A valine on an exposed β-strand sat at the centre of this site, with a helix running alongside. The target was an anti-sigma factor antagonist from Streptomycetaceae, and the binder was a nanobody. All structures and binding effects here were computed rather than measured, and could be mistaken.

Target sequence: MAPLAVEVRRTPSNAAVCTLSGDLDIETLEPAREALDHLLAQRPPALVVDLGRVDFCDSSGLNLLLQTRMAAAEADLPFHLAALSGPVRHLLELTGAKAVFTIHDTVDAALPADR

Starting nanobody: EVQLLESGGGLVQAGDSLRLSCAASGRTSSDDSYGWFRQAPGKEREFVAAIRPSGTILYYADSVKGRFTISRDNAKNTVYLQMNSLKPEDTAIYYCAADVDARNPLLFGEEDYDYWGQGTQVTVSS

Numbering ran sequentially along each chain, not by an antibody scheme. The nanobody's CDR2 and adjoining framework paired with the strand through backbone hydrogen bonds to target Val6 and Val8, the central valine, while CDR3 reached the helix. Each mutant was built on and compared with the template, meaning the best design so far.

The first mutant combined Arg52→Leu and Tyr59→Asp in CDR2. Arg52 had formed a salt bridge with target Glu34, and Tyr59 had rested against target Val8. Once both mutations were introduced, the predicted interaction weakened. No reliable bound structure emerged, but removing a charge pair while placing a carboxylate beside a hydrophobic valine was plausibly costly.

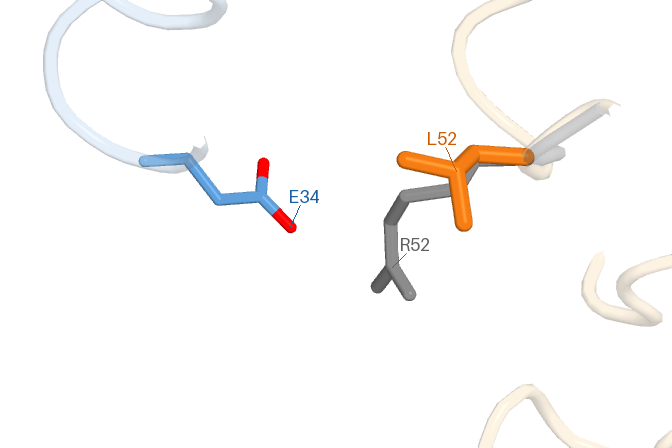
Arg52→Leu overlaid on the template pose, with the old side chain gray, the new one orange and target Glu34 blue. These views use one predicted model apiece and draw its polar contacts as dashes; the description keeps to bonds found in a majority of the models.

Leu58→Arg changed a CDR2 residue that lay against target Glu7 and made backbone bonds to the strand, while Pro105→Leu changed a CDR3 contact with target His38. The model said the pair weakened the interface. The binder's placement was uncertain, leaving neither mutation individually to blame.

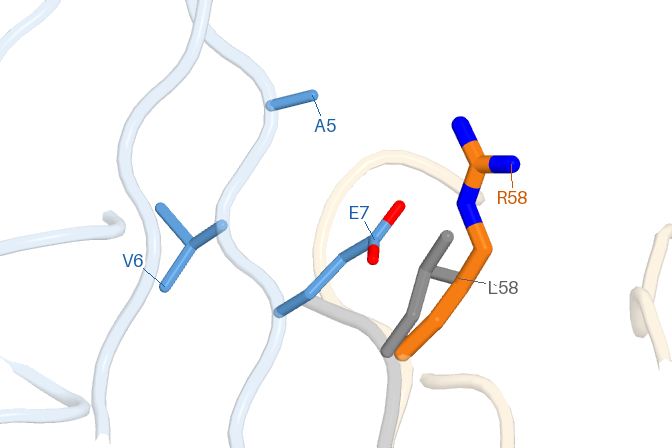
Leu58→Arg beside target Ala5, Val6 and Glu7.

Leu58→Arg was next paired with Thr56→Leu, at a CDR2 residue whose backbone bonded to target Val6. This mutant was expected to bind far more tightly, and became the template. The backbone bonds survived, Arg58 formed a salt bridge with target Glu7, and Leu56 met target Pro31, although binder Phe108 lost contact with target Val8. Complementary charge and added hydrophobic contact probably reinforced the strand pairing. The same arginine had now fared very differently with different partners.

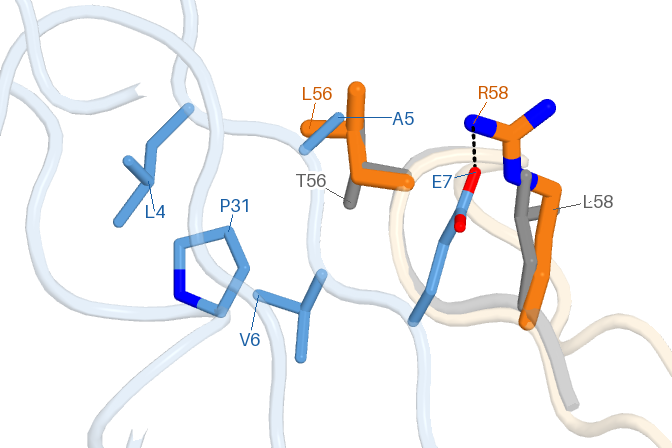
Leu58→Arg and Thr56→Leu with target Val6, Glu7 and Pro31.

The binder was then altered by Leu56→Trp and Tyr59→His, at side chains touching target Pro31 and Val8 respectively. Its predicted grip loosened greatly, and no dependable pose remained. Tryptophan may have been too bulky, or the smaller, more polar histidine may have covered the valine poorly.

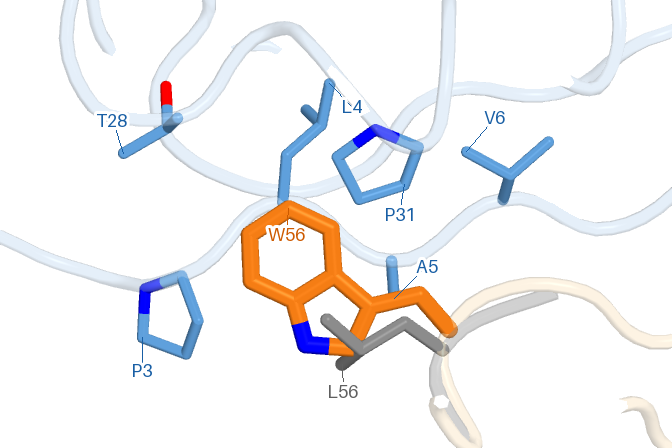
Leu56→Trp overlaid on the template pose near target Pro3, Val6 and Pro31.

Ile57→Phe and Leu106→Met both faced the helix, where Ile57 had touched target Pro31 and Glu34, and Leu106 of CDR3 had touched target Gln42. Predicted binding under these mutations was severely impaired. The complex could not be modelled with confidence, though one possibility was that a rigid ring did not fit the space isoleucine had filled.

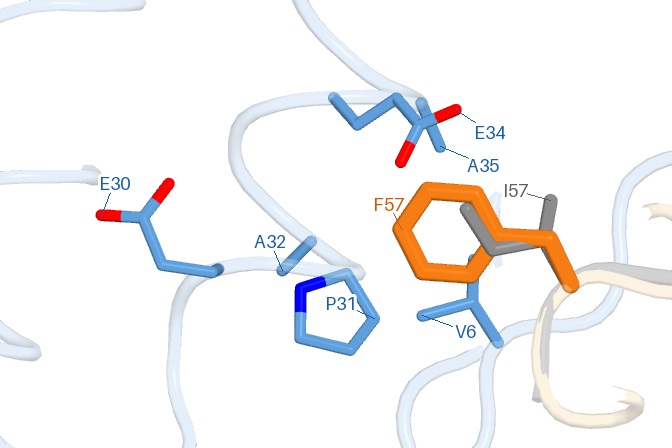
Ile57→Phe overlaid on the template pose among target Val6, Pro31, Glu34 and Ala35.

Tyr59→Gln and Leu106→Ile replaced side chains lying against target Val8 and Gln42. When introduced together, they sharply impaired modelled binding. There was no trustworthy structure to inspect. Losing the aromatic cover over the valine was a reasonable suspect, but the isoleucine could also have contributed.

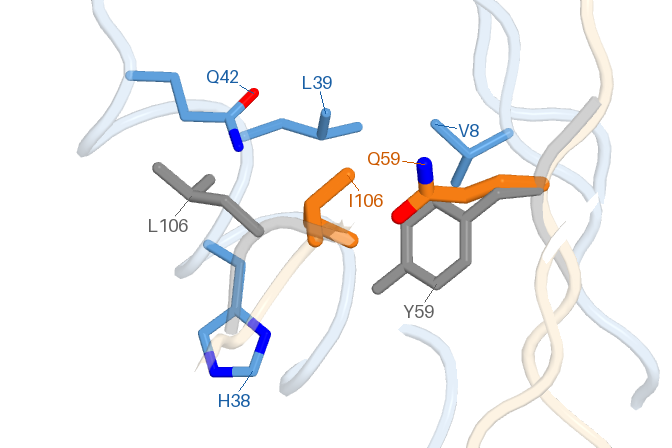
Leu106→Ile and Tyr59→Gln with target Val8, His38, Leu39 and Gln42.

Leu56→Ile and Pro105→Ser varied the contacts with target Pro31 and His38. Once they were introduced, the computed interaction persisted essentially unaltered, and the template stayed. Both new residues kept the old partners, and binder Ile57 gained a contact with target Val6. The two positions apparently tolerated replacements of similar size.

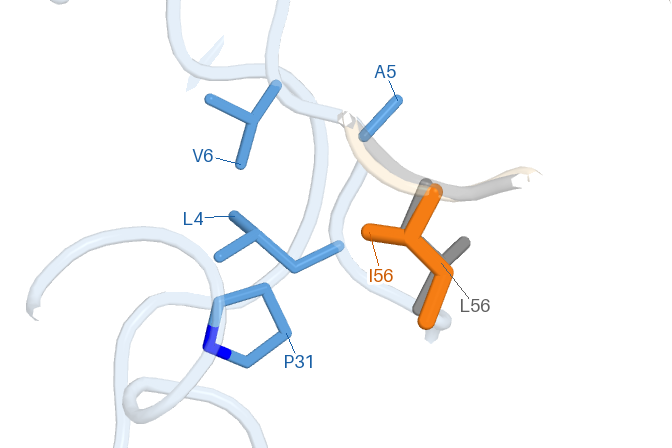
Leu56→Ile near target Leu4, Ala5, Val6 and Pro31.

Leu56→Phe and Leu106→Trp put aromatic rings where leucines had met target Pro31 and Gln42. The model said the interface remained about as strong, so neither was kept. Phe56 additionally reached target Pro3, Trp106 added target Arg10 and Leu39, and binder Ile57 and Phe108 also gained contacts. Touching more of the target did not in itself improve the prediction.

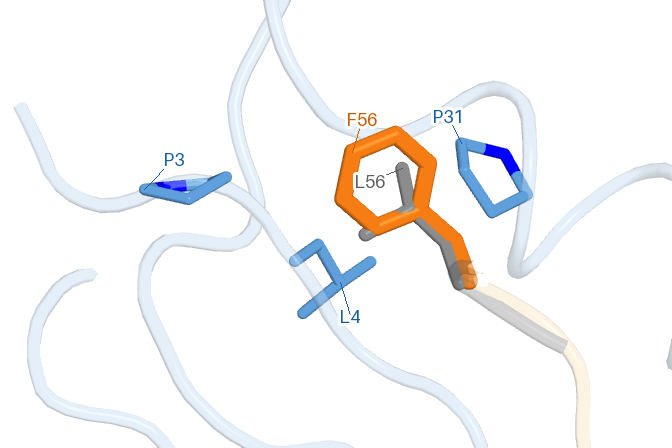
Leu56→Phe beside target Pro3, Leu4 and Pro31.

Tyr59→Arg, Pro105→Ile and Phe108→Trp replaced residues resting on target Val8, His38 and Arg10 respectively. The mutant was expected to bind far less tightly than the template. Its pose was unresolved, so a charge beside the valine, an altered CDR3 shape and crowding by tryptophan all remained possible causes.

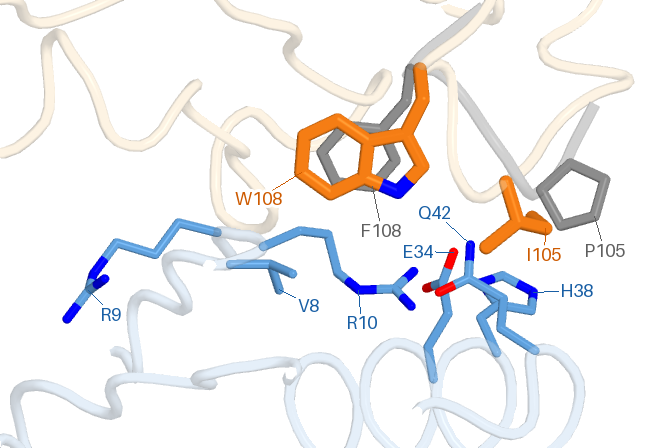
Pro105→Ile and Phe108→Trp overlaid on the template pose near target Val8, Arg10 and His38.

The binder was next altered by Arg52→Tyr, at the salt bridge to target Glu34, and Phe108→Tyr, at the CDR3 contact with target Arg10. Its modelled grip loosened markedly, with no convincing bound arrangement. The charge pair may have been lost without compensation, or the hydroxyl added at 108 may have lacked a partner.

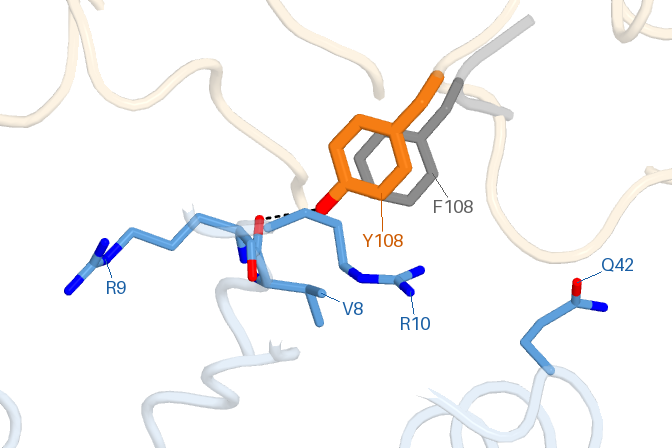
Phe108→Tyr with target Val8, Arg9, Arg10 and Gln42.

Ala102→Ser and Leu106→Asn made CDR3 more polar. Ala102 had made no lasting target contact, while Leu106 had leaned on target Gln42. Predicted binding was improved, and this mutant became the template. Ser102 stayed out of steady contact, Asn106 still met target Gln42, and binder Phe108 regained target Val8. An amide may have suited the polar glutamine, or the loop may have settled differently.

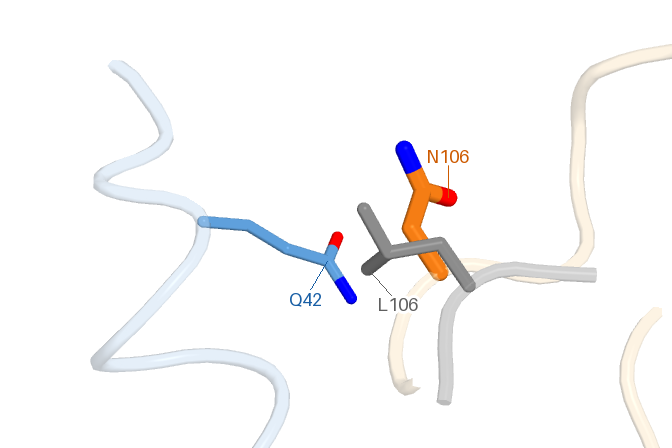
Leu106→Asn beside target Gln42.

Arg58→His changed the salt-bridge partner of target Glu7, and Phe108→Tyr changed a ring now spanning target Val8, Arg9 and Arg10. When introduced, they greatly impaired predicted binding. His58 kept the backbone bonds but lost the salt bridge, and Tyr108 touched only target Arg10. A shorter, mostly neutral histidine probably could not stand in for arginine, and the reduced ring contact may have added to the cost.

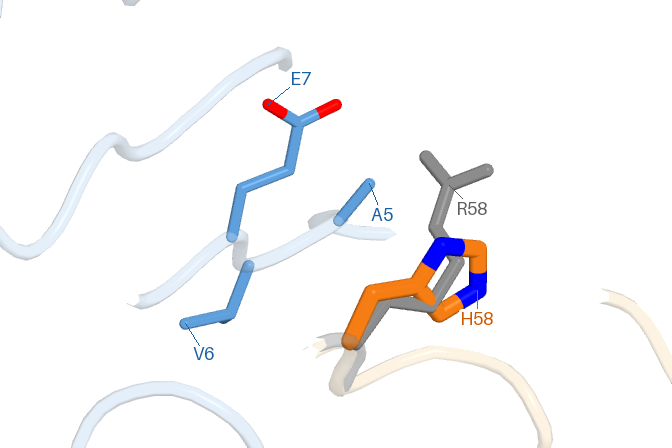
Arg58→His beside target Ala5, Val6 and Glu7.

Leu56→Phe, Arg58→Lys and Phe108→Ile altered the contacts with target Pro31, Glu7 and the stretch from Val8 to Arg10. Once they were introduced, the computed interaction weakened drastically, and the binder could not be placed reliably. Since Phe56 had been tolerated earlier, suspicion fell on lysine's shorter reach or the missing ring at 108.

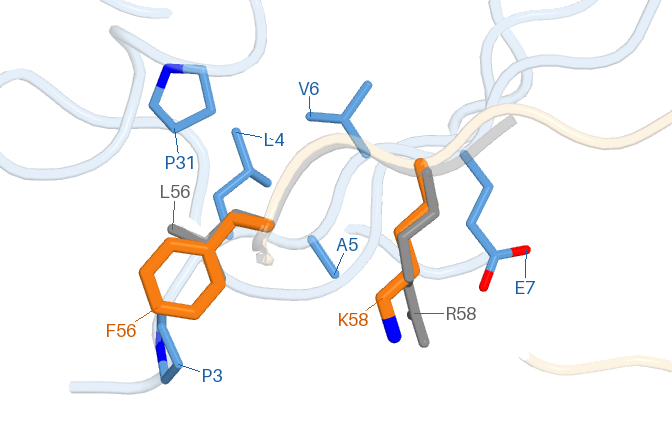
Leu56→Phe and Arg58→Lys with target Pro3, Val6, Glu7 and Pro31.

Arg52→Gln removed the charge facing target Glu34, and Tyr59→Phe took the hydroxyl from the ring on target Val8. The model said these weakened the interface. Phe59 still covered the valine, but Gln52 only grazed target Glu34, and binder Leu56 slipped off target Pro31. Losing those interactions with nothing in return was a likely cause, though the hydroxyl may also have mattered.

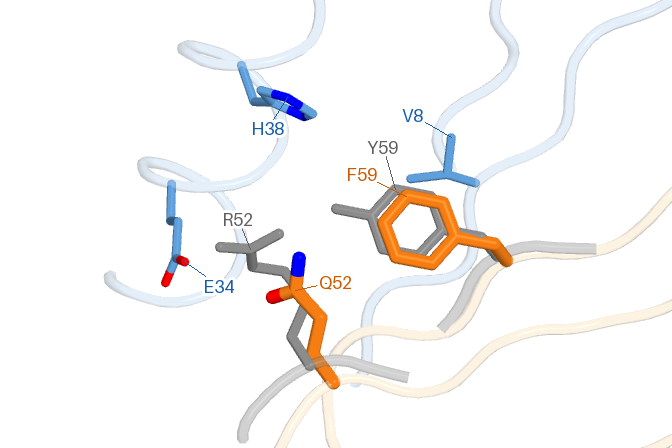
Tyr59→Phe and Arg52→Gln with target Val8, Glu34 and His38.

Ile57→Tyr enlarged the side chain against target Pro31 and Glu34, while Asn106→Asp put a charge on the one against target Gln42. This mutant was expected to bind much less tightly. No credible pose was found, but the result echoed the Phe57 mutant, suggesting little room for a ring there without clearing the aspartate.

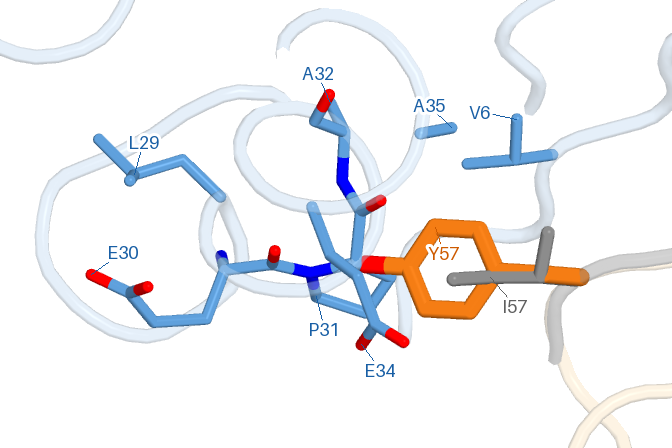
Ile57→Tyr overlaid on the template pose among target Val6, Pro31, Glu34 and Ala35.

The binder was altered by Leu56→Glu and Asn106→Ser, at its contacts with target Pro31 and Gln42. Its predicted grip loosened. Both new residues kept those partners, yet binder Arg52 lost its salt bridge to target Glu34. The added negative charge may have disturbed that nearby pair.

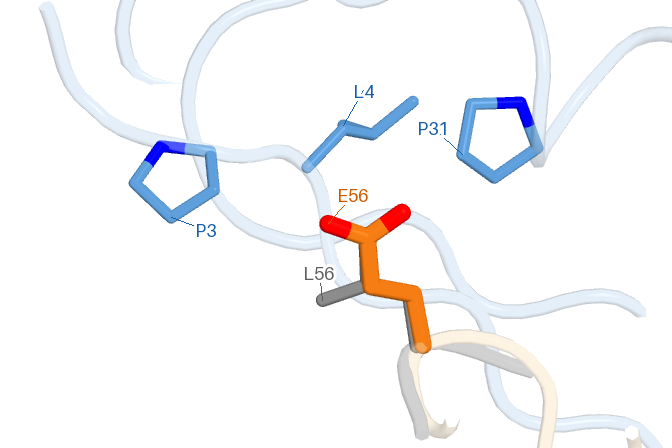
Leu56→Glu near target Pro3, Leu4 and Pro31.

Arg52→Asn came with Arg103→Pro and Glu110→Gln in CDR3. Arg52 had paired with target Glu34, while the other two had no persistent target contact. Predicted binding was improved, and all three mutations were kept. Asn52 only brushed target Glu34, Pro103 skimmed target His38, and Gln110 still had no steady partner. However, the binder's unchanged Asn104 now lay against target His38 and hydrogen-bonded to it. Proline may have shaped the loop to allow this, offsetting the lost salt bridge, but no mutation was tested alone.

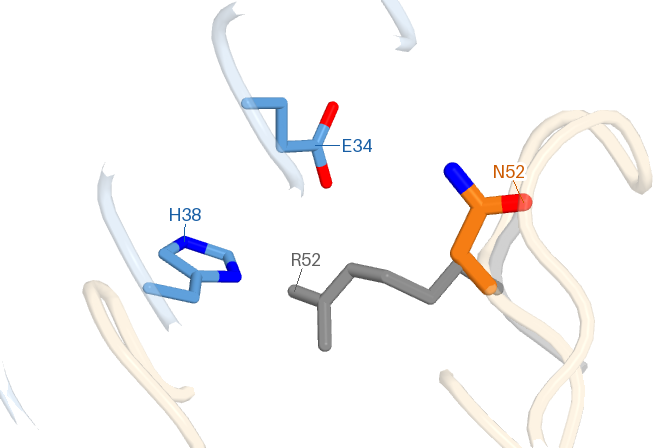
Arg52→Asn with target Glu34 and His38.

That mutant was the best design overall, predicted to bind far better than the start. It carried Arg52→Asn, Thr56→Leu, Leu58→Arg, Ala102→Ser, Arg103→Pro, Leu106→Asn and Glu110→Gln.

Final nanobody: EVQLLESGGGLVQAGDSLRLSCAASGRTSSDDSYGWFRQAPGKEREFVAAINPSGLIRYYADSVKGRFTISRDNAKNTVYLQMNSLKPEDTAIYYCAADVDSPNPNLFGQEDYDYWGQGTQVTVSS

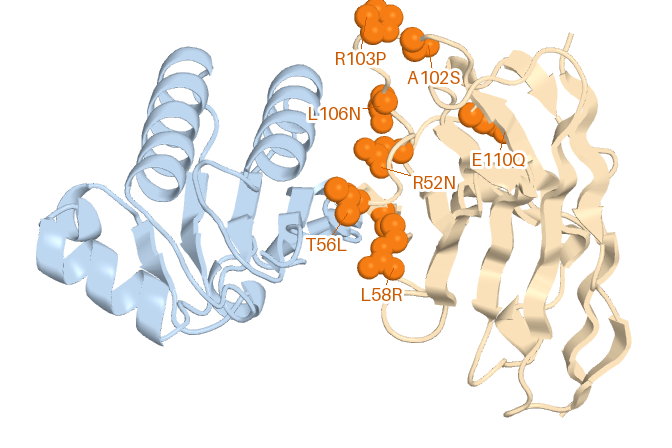
The final complex, with the target pale blue, the binder pale orange and side chains that differ from the start as orange spheres.

The predictions favored a binder that paired its backbone at 56, 58 and 60 with target Val6 and Val8, then matched the strand's charges, with Arg58 facing target Glu7 and the unmutated framework Asp62 facing target Arg9. Around that core, they favored a hydrophobic residue such as leucine at 56 against target Pro31, isoleucine at 57 between strand and helix, and the rings of Tyr59 and Phe108 over target Val8. Along the helix, the preferred design used neutral polar side chains, Asn104 at target His38 and Asn106 at target Gln42.

Because mutations always came in groups, the warnings were tentative. The predictions disfavored mutants with rings at 57, nonaromatic or more polar residues at 59, replacements for Arg58 or Phe108, or acids at 56 or 106. They favored giving up the salt bridge to target Glu34 only in a design that also gained a hydrogen bond to the helix.